# Reading a nanobody interface on a pseudopilin

A histidine sits in a loop of the target, among aspartates and close to a hydrophobic patch formed by a strand and a helix. This is the site under study on a GspH/FimT family pseudopilin from Photobacterium kishitanii, and the binder is a nanobody. All structures here are computed, and effects on binding are judged by a model's scoring of the interface, with nothing measured.

Target sequence, possibly one domain of the protein: MAALKGLFIATKSEAVMRNKEVYLHTVGLTDTATFTDDWCVIATTEPTANSCTTNNNTLYIVDGHSFTGLNIKRHQDYSTIKIDSMNGHPKFNAGEGVIDWLTFEKESGKAVTMQMHMFGRLYR

Starting nanobody: QVQLQESGGGLVQAGGSLRLSCAVSGITVSKHNMYWYRQAPGKQRELVAIIRPGGRTNYADSAKGRFTISRDNTKNTVYLQMDNLKPEDTAVYYCNALRGYRQYWGQGTQVTVSS

This is the structural model for those sequences.
Amino acid sequence: MAALKGLFIATKSEAVMRNKEVYLHTVGLTDTATFTDDWCVIATTEPTANSCTTNNNTLYIVDGHSFTGLNIKRHQDYSTIKIDSMNGHPKFNAGEGVIDWLTFEKESGKAVTMQMHMFGRLYR
Amino acid sequence: QVQLQESGGGLVQAGGSLRLSCAVSGITVSKHNMYWYRQAPGKQRELVAIIRPGGRTNYADSAKGRFTISRDNTKNTVYLQMDNLKPEDTAVYYCNALRGYRQYWGQGTQVTVSS
């Protein structure tokens, strides 16, 4: 959790510092909770990413292999989130001010959801 | 202050073996995911192998059955044993560590496999 919060904060800072939009991607996750560690959250300068393999456009990465024993899903509409250059705010679809970005579940059914807010905050 | 230094590359004939080493400082190799990547001329960098804190390993399809990632926690060193080498294994091999969301890279070691 701390690494994901750190990645989000660092990515916001990169967008503002570069004066250019940057992108948060989830790779290897779907909107169905799945027991997997073969995923990542990757911050890049490109609007698409289909791999957790890093390259020159990669700013930061959180590797799913560091998270074991959990089922994980992402928000169905947000495999990629654009972070604007003005204030480092995520861009959501019209009418959305908050999303349930990532949900982590134990096999017992207990879950933790990381909510992303349009004003650039990430809550649990 | 994290440093990774690869060694053990060189020229080898097809069918041969090499062991790469990655000496690490500033990060404890048993507490973080450690990676080997490679990049052939004109190609994108690709993942080769992962070793996780608990000791579990993962391999790219191109490396399965031929390559073995391991570590020595007392020397804080990660290894890549490469057996049955093929010309297509020719690349610069990179050691990589991930601490939180920040990556750290070695300078790379050249592996050249001749037919």
């Amino acid at each position: 959790m701390a690494a994901l919060k750190g990645l989000f904060i660092a990515t916001k800072s990169e967008a503002v510092m570069r004066n250019k939009e940057v992108y948060l991607h989830t790779v290897g996750l779907t909107d169905t909770a799945t027991f997997t560690d073969d995923w990542c959250v990757i911050a890049t300068t490109e609007p698409t990413a289909n791999s957790c393999t890093t390259n020159n456009n990669t700013l930061y990465i959180v590797d799913g292999h560091s998270f074991t024993g959990l089922n994980i899903k992402r928000h169905q509409d947000y495999s990629t989130i654009k972070i604007d250059s003005m204030n480092g705010h995520p861009k959501f679809n019209a009418g959305e001010g908050v999303i349930d970005w990532l949900t982590f579940e134990k096999e017992s059914g207990k879950a933790v959801t990381m909510q992303m807010h349009m004003f650039g905050r990430l809550y649990r | 202050q994290v440093q990774l230094q690869e060694s053990g590359g060189g020229l080898v004939q097809a069918g041969g073996s090499l062991r790469l080493s990655c000496a690490v400082s500033g990060i404890t190799v048993s507490k973080h995911n450690m990676y080997w990547y490679r990049q052939a001329p004109g190609k994108q960098r690709e993942l080769v192998a992962i070793i996780r804190p608990g000791g579990r390993t993962n391999y790219a399809d191109s490396a399965k059955g031929r390559f073995t990632i391991s570590r020595d926690n007392t020397k804080n060193t990660v290894y890549l044993q490469m057996d049955n080498l093929k010309p297509e294994d020719t690349a610069v091999y990179y050691c990589n560590a991930l601490r939180g969301y920040r990556q750290y890279w070695g300078q790379g070691t050249q592996v050249t496999v001749s037919s």

Residues are numbered sequentially along each chain, not by an antibody scheme. Every substitution is made in the nanobody, on the best design so far, and each variant is compared with that design.

## 1. Positions 56, 58 and 103

In CDR2, R56 forms a salt bridge with target D37 and N58 grazes target H65. In CDR3, Q103 hydrogen-bonds to target T54 and packs against T54 and I61. What follows from R to S at position 56, N to R at 58 and Q to Y at 103?

Result: Computed binding goes up sharply, and all three substitutions are carried forward. S56 has no steady contact, but R58 forms salt bridges with target D37 and D38, while Y103 packs on target I61 and hydrogen-bonds to D63.

The pose also shifts. Binder Y35 now packs on target H65, R52 trades packing on H65 for a hydrogen bond to its backbone, and L98 loosens from target I61. Y101 leaves target A10 and bonds to the backbone of A3. Reaching both aspartates plausibly helps, though no single substitution can take the credit.

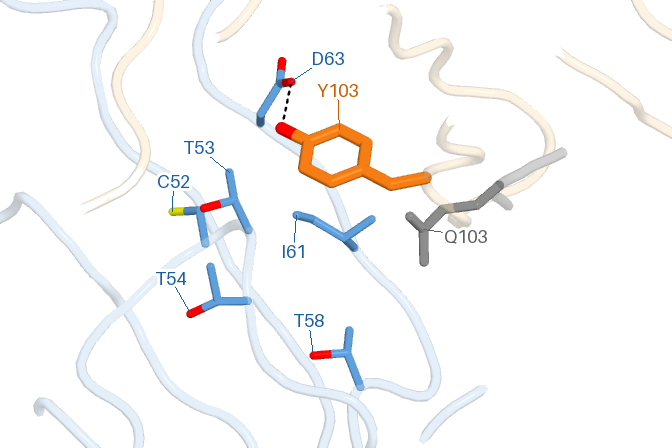
Q to Y at position 103, with the old side chain gray, the new one orange, and target residues including T54, I61 and D63 blue. Each close-up shows one of several predicted models, with close polar atoms joined by dashes; the text follows the consensus of the predictions, so the two can differ.

## 2. Positions 101, 102 and 103

Y101 lies against target A3, G6, L7, Y60, I61 and V62, and hydrogen-bonds to the backbones of A3 and I61. R102 brushes target L59 and I61, and Y103 contacts I61 and D63. How does CDR3 fare with Y to I at position 101, R to T at 102 and Y to L at 103?

Result: The variant ranks far lower, and the model cannot place it reliably. Lost ring surface and hydrogen bonds may contribute, but the three effects cannot be separated.

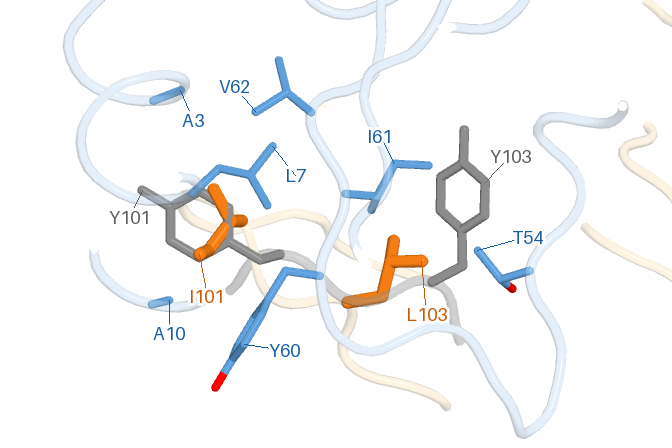
Y to I at position 101 and Y to L at 103, near target L7, Y60 and I61.

## 3. Position 101

The hydroxyl of Y101 is its side chain's means of bonding to the backbone of target A3. What does Y to F at position 101 do?

Result: Computed binding is about level, and Y101 stays. F101 lacks that bond but packs on target A3, G6, L7, Y60 and V62 and keeps the backbone-to-backbone bond with I61. The hydroxyl appears dispensable.

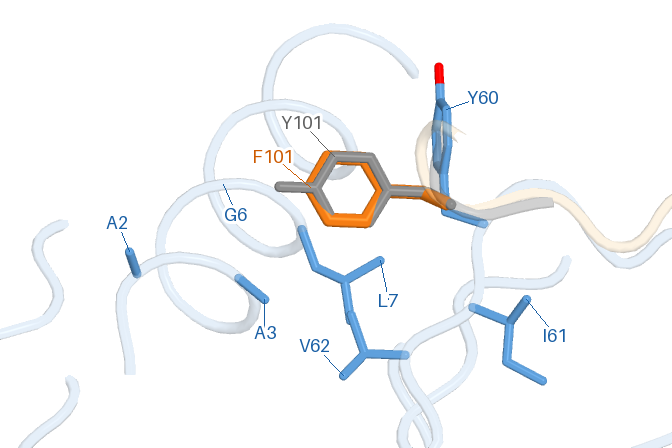
Y to F at position 101, beside target A3, G6, L7 and Y60.

## 4. Positions 35, 98 and 103

Y35 in CDR1 hydrogen-bonds to target D63 and packs on H65. L98 lightly touches target I61 and D63, both of which Y103 also contacts. What comes of Y to R at position 35, L to H at 98 and Y to L at 103?

Result: The modelled interface deteriorates severely, leaving no dependable pose. Three residues around target D63 change at once, so the cause remains open.

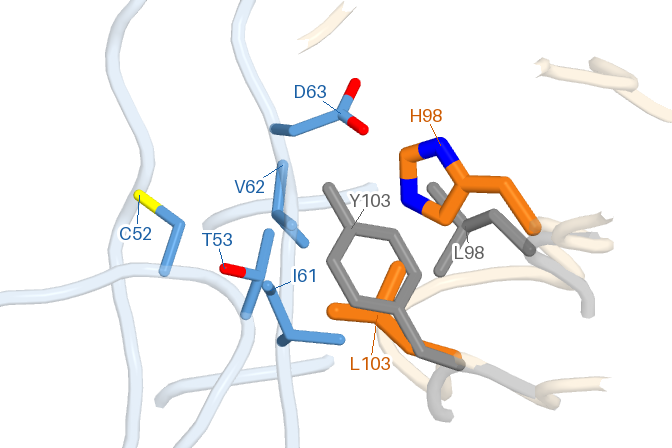
Y to L at position 103 and L to H at 98, overlaid on the earlier pose by target I61 and D63.

## 5. Positions 52, 58 and 98

R52 pairs with target D37 and bonds to the backbone of H65, R58 pairs with D37 and D38, and L98 skims I61 and D63. What is the effect of R to L at position 52, R to G at 58 and L to M at 98?

Result: The combination is expected to hurt greatly, and no convincing complex emerges. Removing both positive charges facing the acidic loop is a likely factor, though position 98 may matter too.

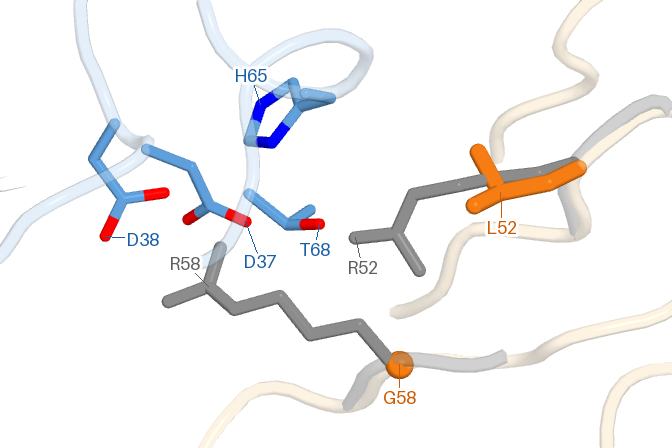
R to L at position 52 and R to G at 58, overlaid on the earlier pose by target D37, D38 and H65.

## 6. Position 101

Y101 rests on the hydrophobic patch while its backbone bonds with that of target I61. How does Y to P at position 101 compare?

Result: It is far inferior by the score, with no trustworthy pose. Proline has no backbone NH and restricts the chain's shape, so it probably disrupts the pairing with the target strand.

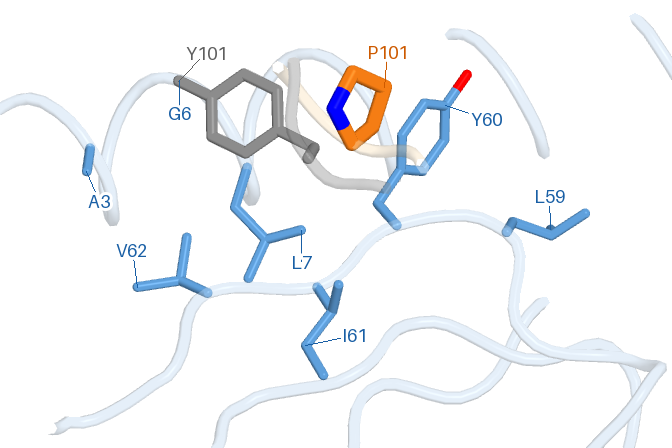
Y to P at position 101, overlaid on the earlier pose by target L7, Y60 and I61.

## 7. Position 33

N33 in CDR1 hydrogen-bonds to target S66. What happens with N to Y at position 33?

Result: Computed binding falls steeply, and the nanobody's placement becomes uncertain. A large ring may be unable to fit where the compact amide meets the serine.

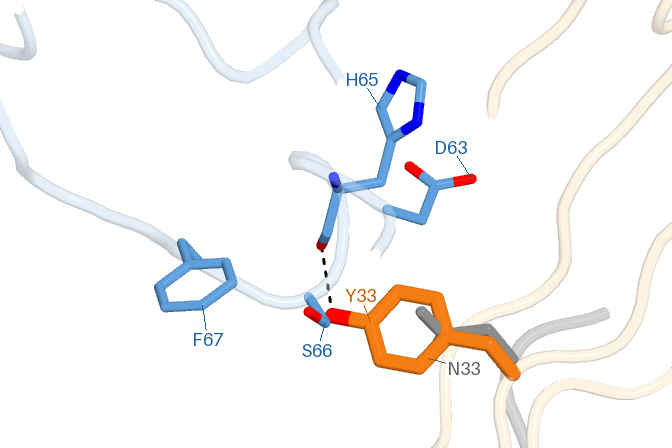
N to Y at position 33, near target D63, H65 and S66.

## 8. Position 35

Y35 reaches both target D63 and H65. Where does Y to Q at position 35 leave the design?

Result: It ranks much lower, without a well-defined pose. Glutamine can form hydrogen bonds, but it is shorter and uncharged and may engage D63 poorly from here.

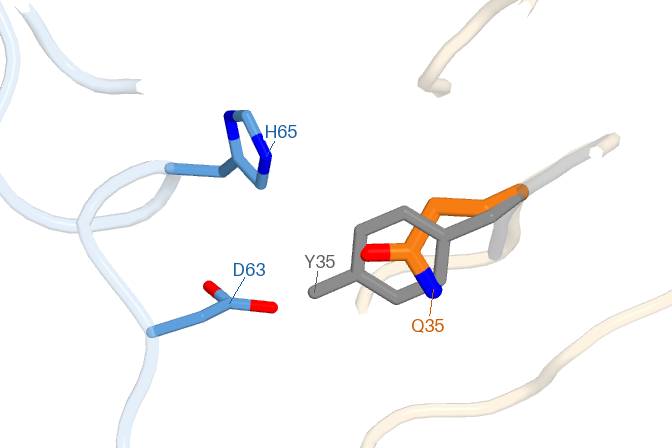
Y to Q at position 35, overlaid on the earlier pose by target D63 and H65.

## 9. Position 98

L98 makes only glancing contact with target I61 and D63. What does L to Y at position 98 bring?

Result: The variant ranks lower. Yet Y98 bonds to the backbone of target I61 and packs on I61, V62 and D63, while binder R52 gains packing on target T68 and Y103 on D63. These contacts do not explain the decline, a reminder that touching more need not mean fitting better.

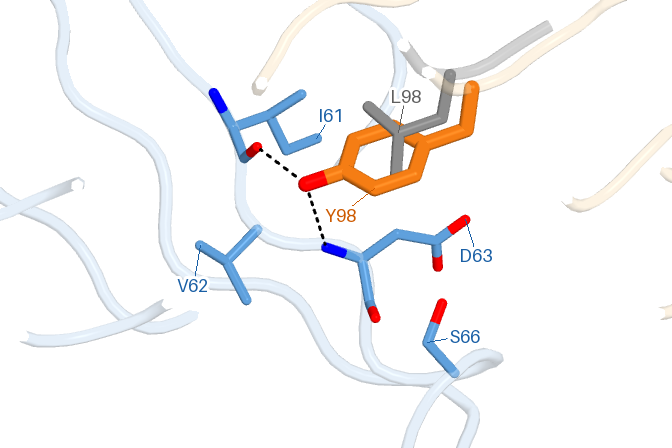
L to Y at position 98, beside target I61, V62 and D63.

## 10. Position 101

The ring of Y101 spans the target's helix and strand, from A3 and L7 to Y60 and V62. How does Y to L at position 101 fare?

Result: The modelled interface scores much the same, and Y101 is retained. L101 packs on target L7 and Y60 and preserves the backbone bond with I61. Those contacts, shared by Y, F and L, seem to be what counts here.

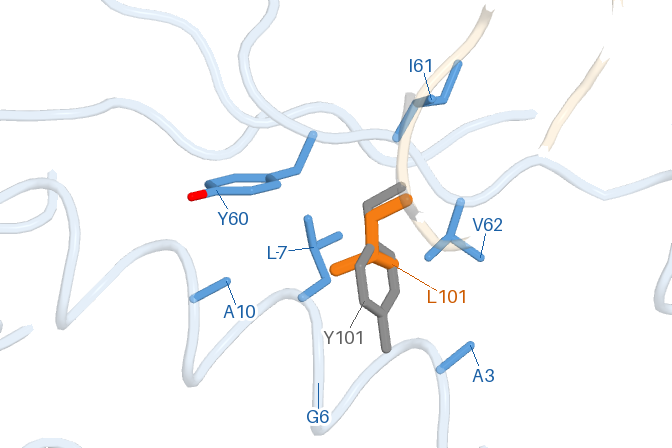
Y to L at position 101, beside target L7, Y60 and I61.

## 11. Position 98

L98 sits at the edge of contact with target I61 and D63. What about L to M at position 98, on its own?

Result: Computed binding drops heavily, and the model settles on no reliable pose. Such light contacts do not account for this. Leucine's particular shape may support CDR3 or its neighbours.

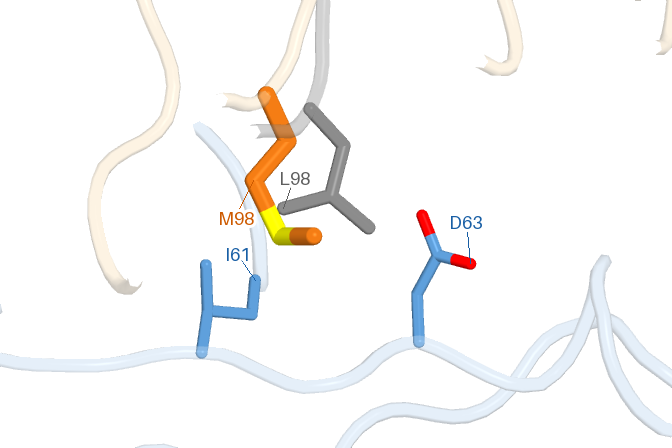
L to M at position 98, overlaid on the earlier pose by target I61 and D63.

## 12. Positions 58, 98 and 103

R58 pairs with target D37 and D38, while L98 and Y103 lie by target I61 and D63. What follows from R to D at position 58, L to P at 98 and Y to N at 103?

Result: The variant is far inferior by the score and has no credible pose. D58 would be expected to repel the target's aspartates, but either CDR3 substitution could share the blame.

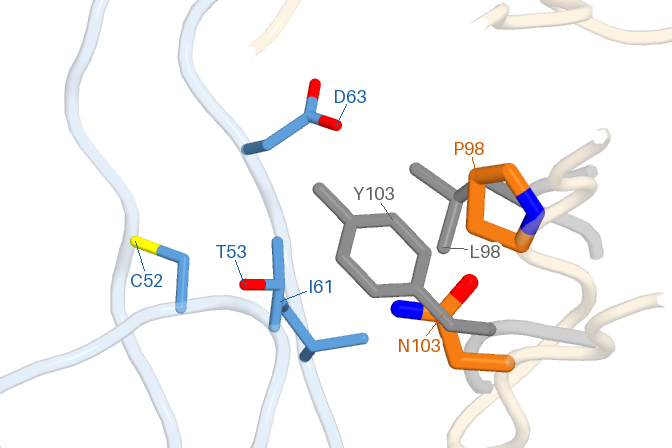
Y to N at position 103 and L to P at 98, overlaid on the earlier pose by target T53, I61 and D63.

## 13. Position 35

Y35 offers its hydroxyl to target D63 and packs against H65. What does Y to F at position 35 do?

Result: The substitution is expected to hurt badly, and the pose is no longer dependable. Only the hydroxyl is removed, which suggests that D63 needs a polar partner here. The same substitution is tolerated at position 101, so a hydroxyl's worth appears to depend on its surroundings.

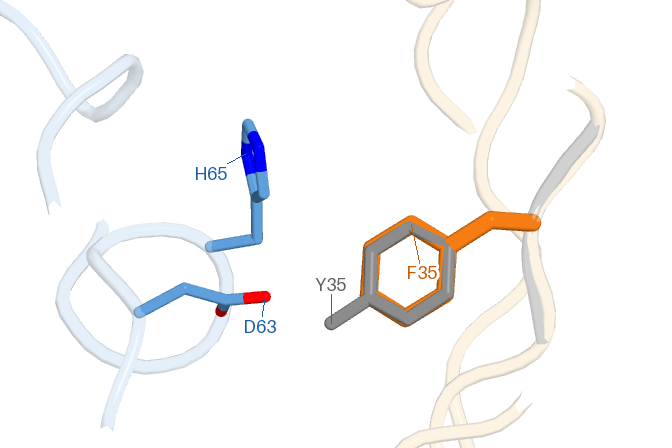
Y to F at position 35, overlaid on the earlier pose by target D63 and H65.

## 14. Position 52

R52 links target D37 with the backbone of H65. How does the design respond to R to G at position 52?

Result: The modelled interface deteriorates greatly, with no clear placement. Glycine can supply neither side-chain interaction and may also loosen CDR2. R58 alone seems unable to compensate.

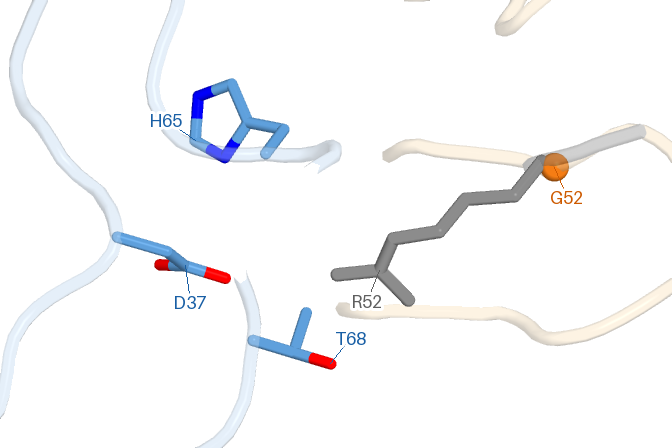
R to G at position 52, overlaid on the earlier pose by target D37, H65 and T68.

## 15. Position 102

R102 only brushes target L59 and I61. What is the effect of R to L at position 102?

Result: The variant ranks far lower and cannot be placed with confidence. The contacts offer no explanation, although arginine's charge or an influence on loop shape might be involved.

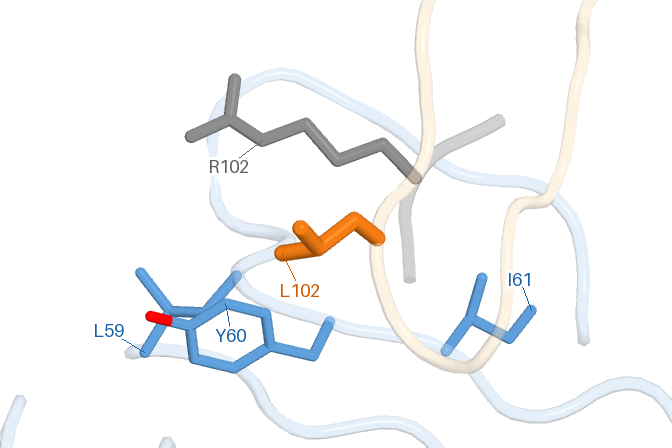
R to L at position 102, near target L59, Y60 and I61.

## 16. Position 35

Y35 hydrogen-bonds to target D63 and leans on H65. What happens with Y to K at position 35?

Result: Computed binding goes up, and this variant becomes the best design so far. K35 forms a salt bridge with target D63, and both hydrogen-bonds to and packs on H65. Framework L47 also gains packing on H65, while Y101 loses its packing on target I61.

Lysine probably supplies the reach that glutamine lacks and the polar tip that phenylalanine lacks, with a complementary charge. Arginine appears here only alongside other substitutions, so its own effect is unknown.

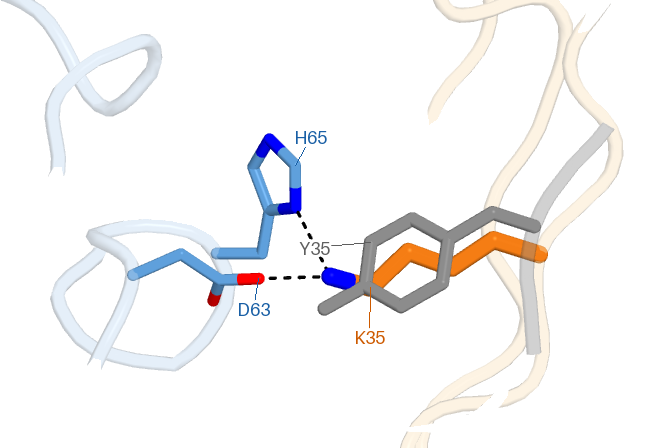
Y to K at position 35, beside target D63 and H65.

## 17. Position 98

With K35 in place, L98 packs on target I61. What comes of L to P at position 98?

Result: Computed binding goes down a long way. P98 merely grazes target D63. Binder Y101 trades packing on target A3 for A10 and R102 gains target Y60, while L47 loses its packing on target H65 and R52 its bond to that residue's backbone. Proline may reshape the base of CDR3 and disturb the wider fit.

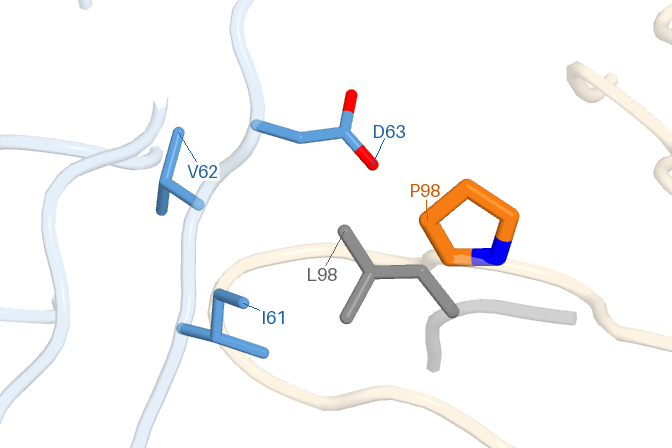
L to P at position 98, near target I61, V62 and D63.

## 18. Positions 50, 58 and 102

I50 packs on target H65, R58 pairs with D37 and D38, and R102 skims L59 and I61. How does the design fare with I to V at position 50, R to I at 58 and R to E at 102?

Result: It is much inferior by the score, with no reliable pose. Losing the salt bridges of R58 and adding negative charge near an acidic site are plausible causes, but no substitution is isolated.

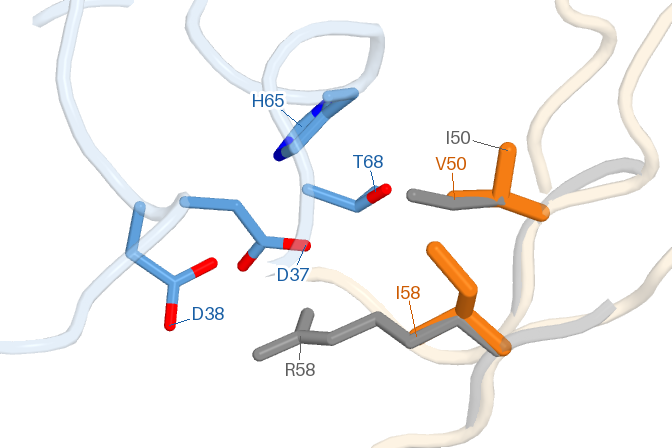
R to I at position 58 and I to V at 50, overlaid on the earlier pose by target D37, D38 and H65.

## What this target wants from a binder

The best design overall is variant 16, which carries K35, S56, R58 and Y103. It ranks far above the start, and its interface is predicted with confidence.

Final nanobody: QVQLQESGGGLVQAGGSLRLSCAVSGITVSKHNMKWYRQAPGKQRELVAIIRPGGSTRYADSAKGRFTISRDNTKNTVYLQMDNLKPEDTAVYYCNALRGYRYYWGQGTQVTVSS

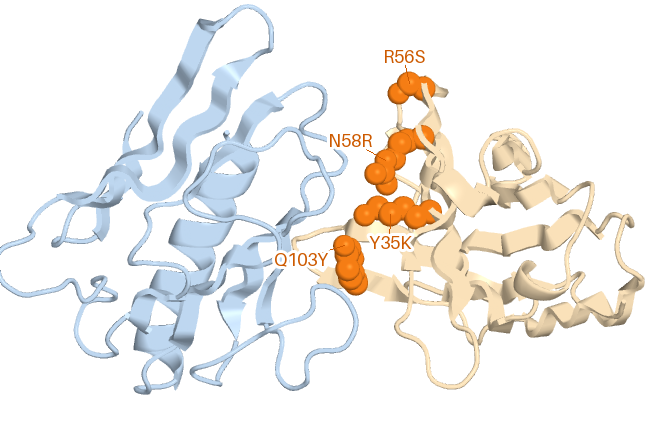
The whole final complex, with the target pale blue, the binder pale orange, and side chains that differ from the start as orange spheres.

The predictions favor long, positively charged side chains facing the target's aspartates: K35 for D63, R52 for D37, and R58 for both D37 and D38, although position 58 is never varied alone. Target H65 is surrounded by binder K35, L47, I50 and R52, and the small polar N33 suits target S66.

In CDR3, they favor a hydrophobic side chain at position 101, where Y, F and L perform alike, covering target L7 and Y60 while the backbone pairs with I61. L98 and R102 are best kept despite their modest contacts. Y103 joins target I61 and D63, and packs on T53 together with framework Y37 and W105, though its separate contribution is untested.

The predictions argue against proline at 98 or 101, methionine or tyrosine at 98, a bulky ring at 33, glutamine or phenylalanine at 35, and removing the arginines at 52 or 102.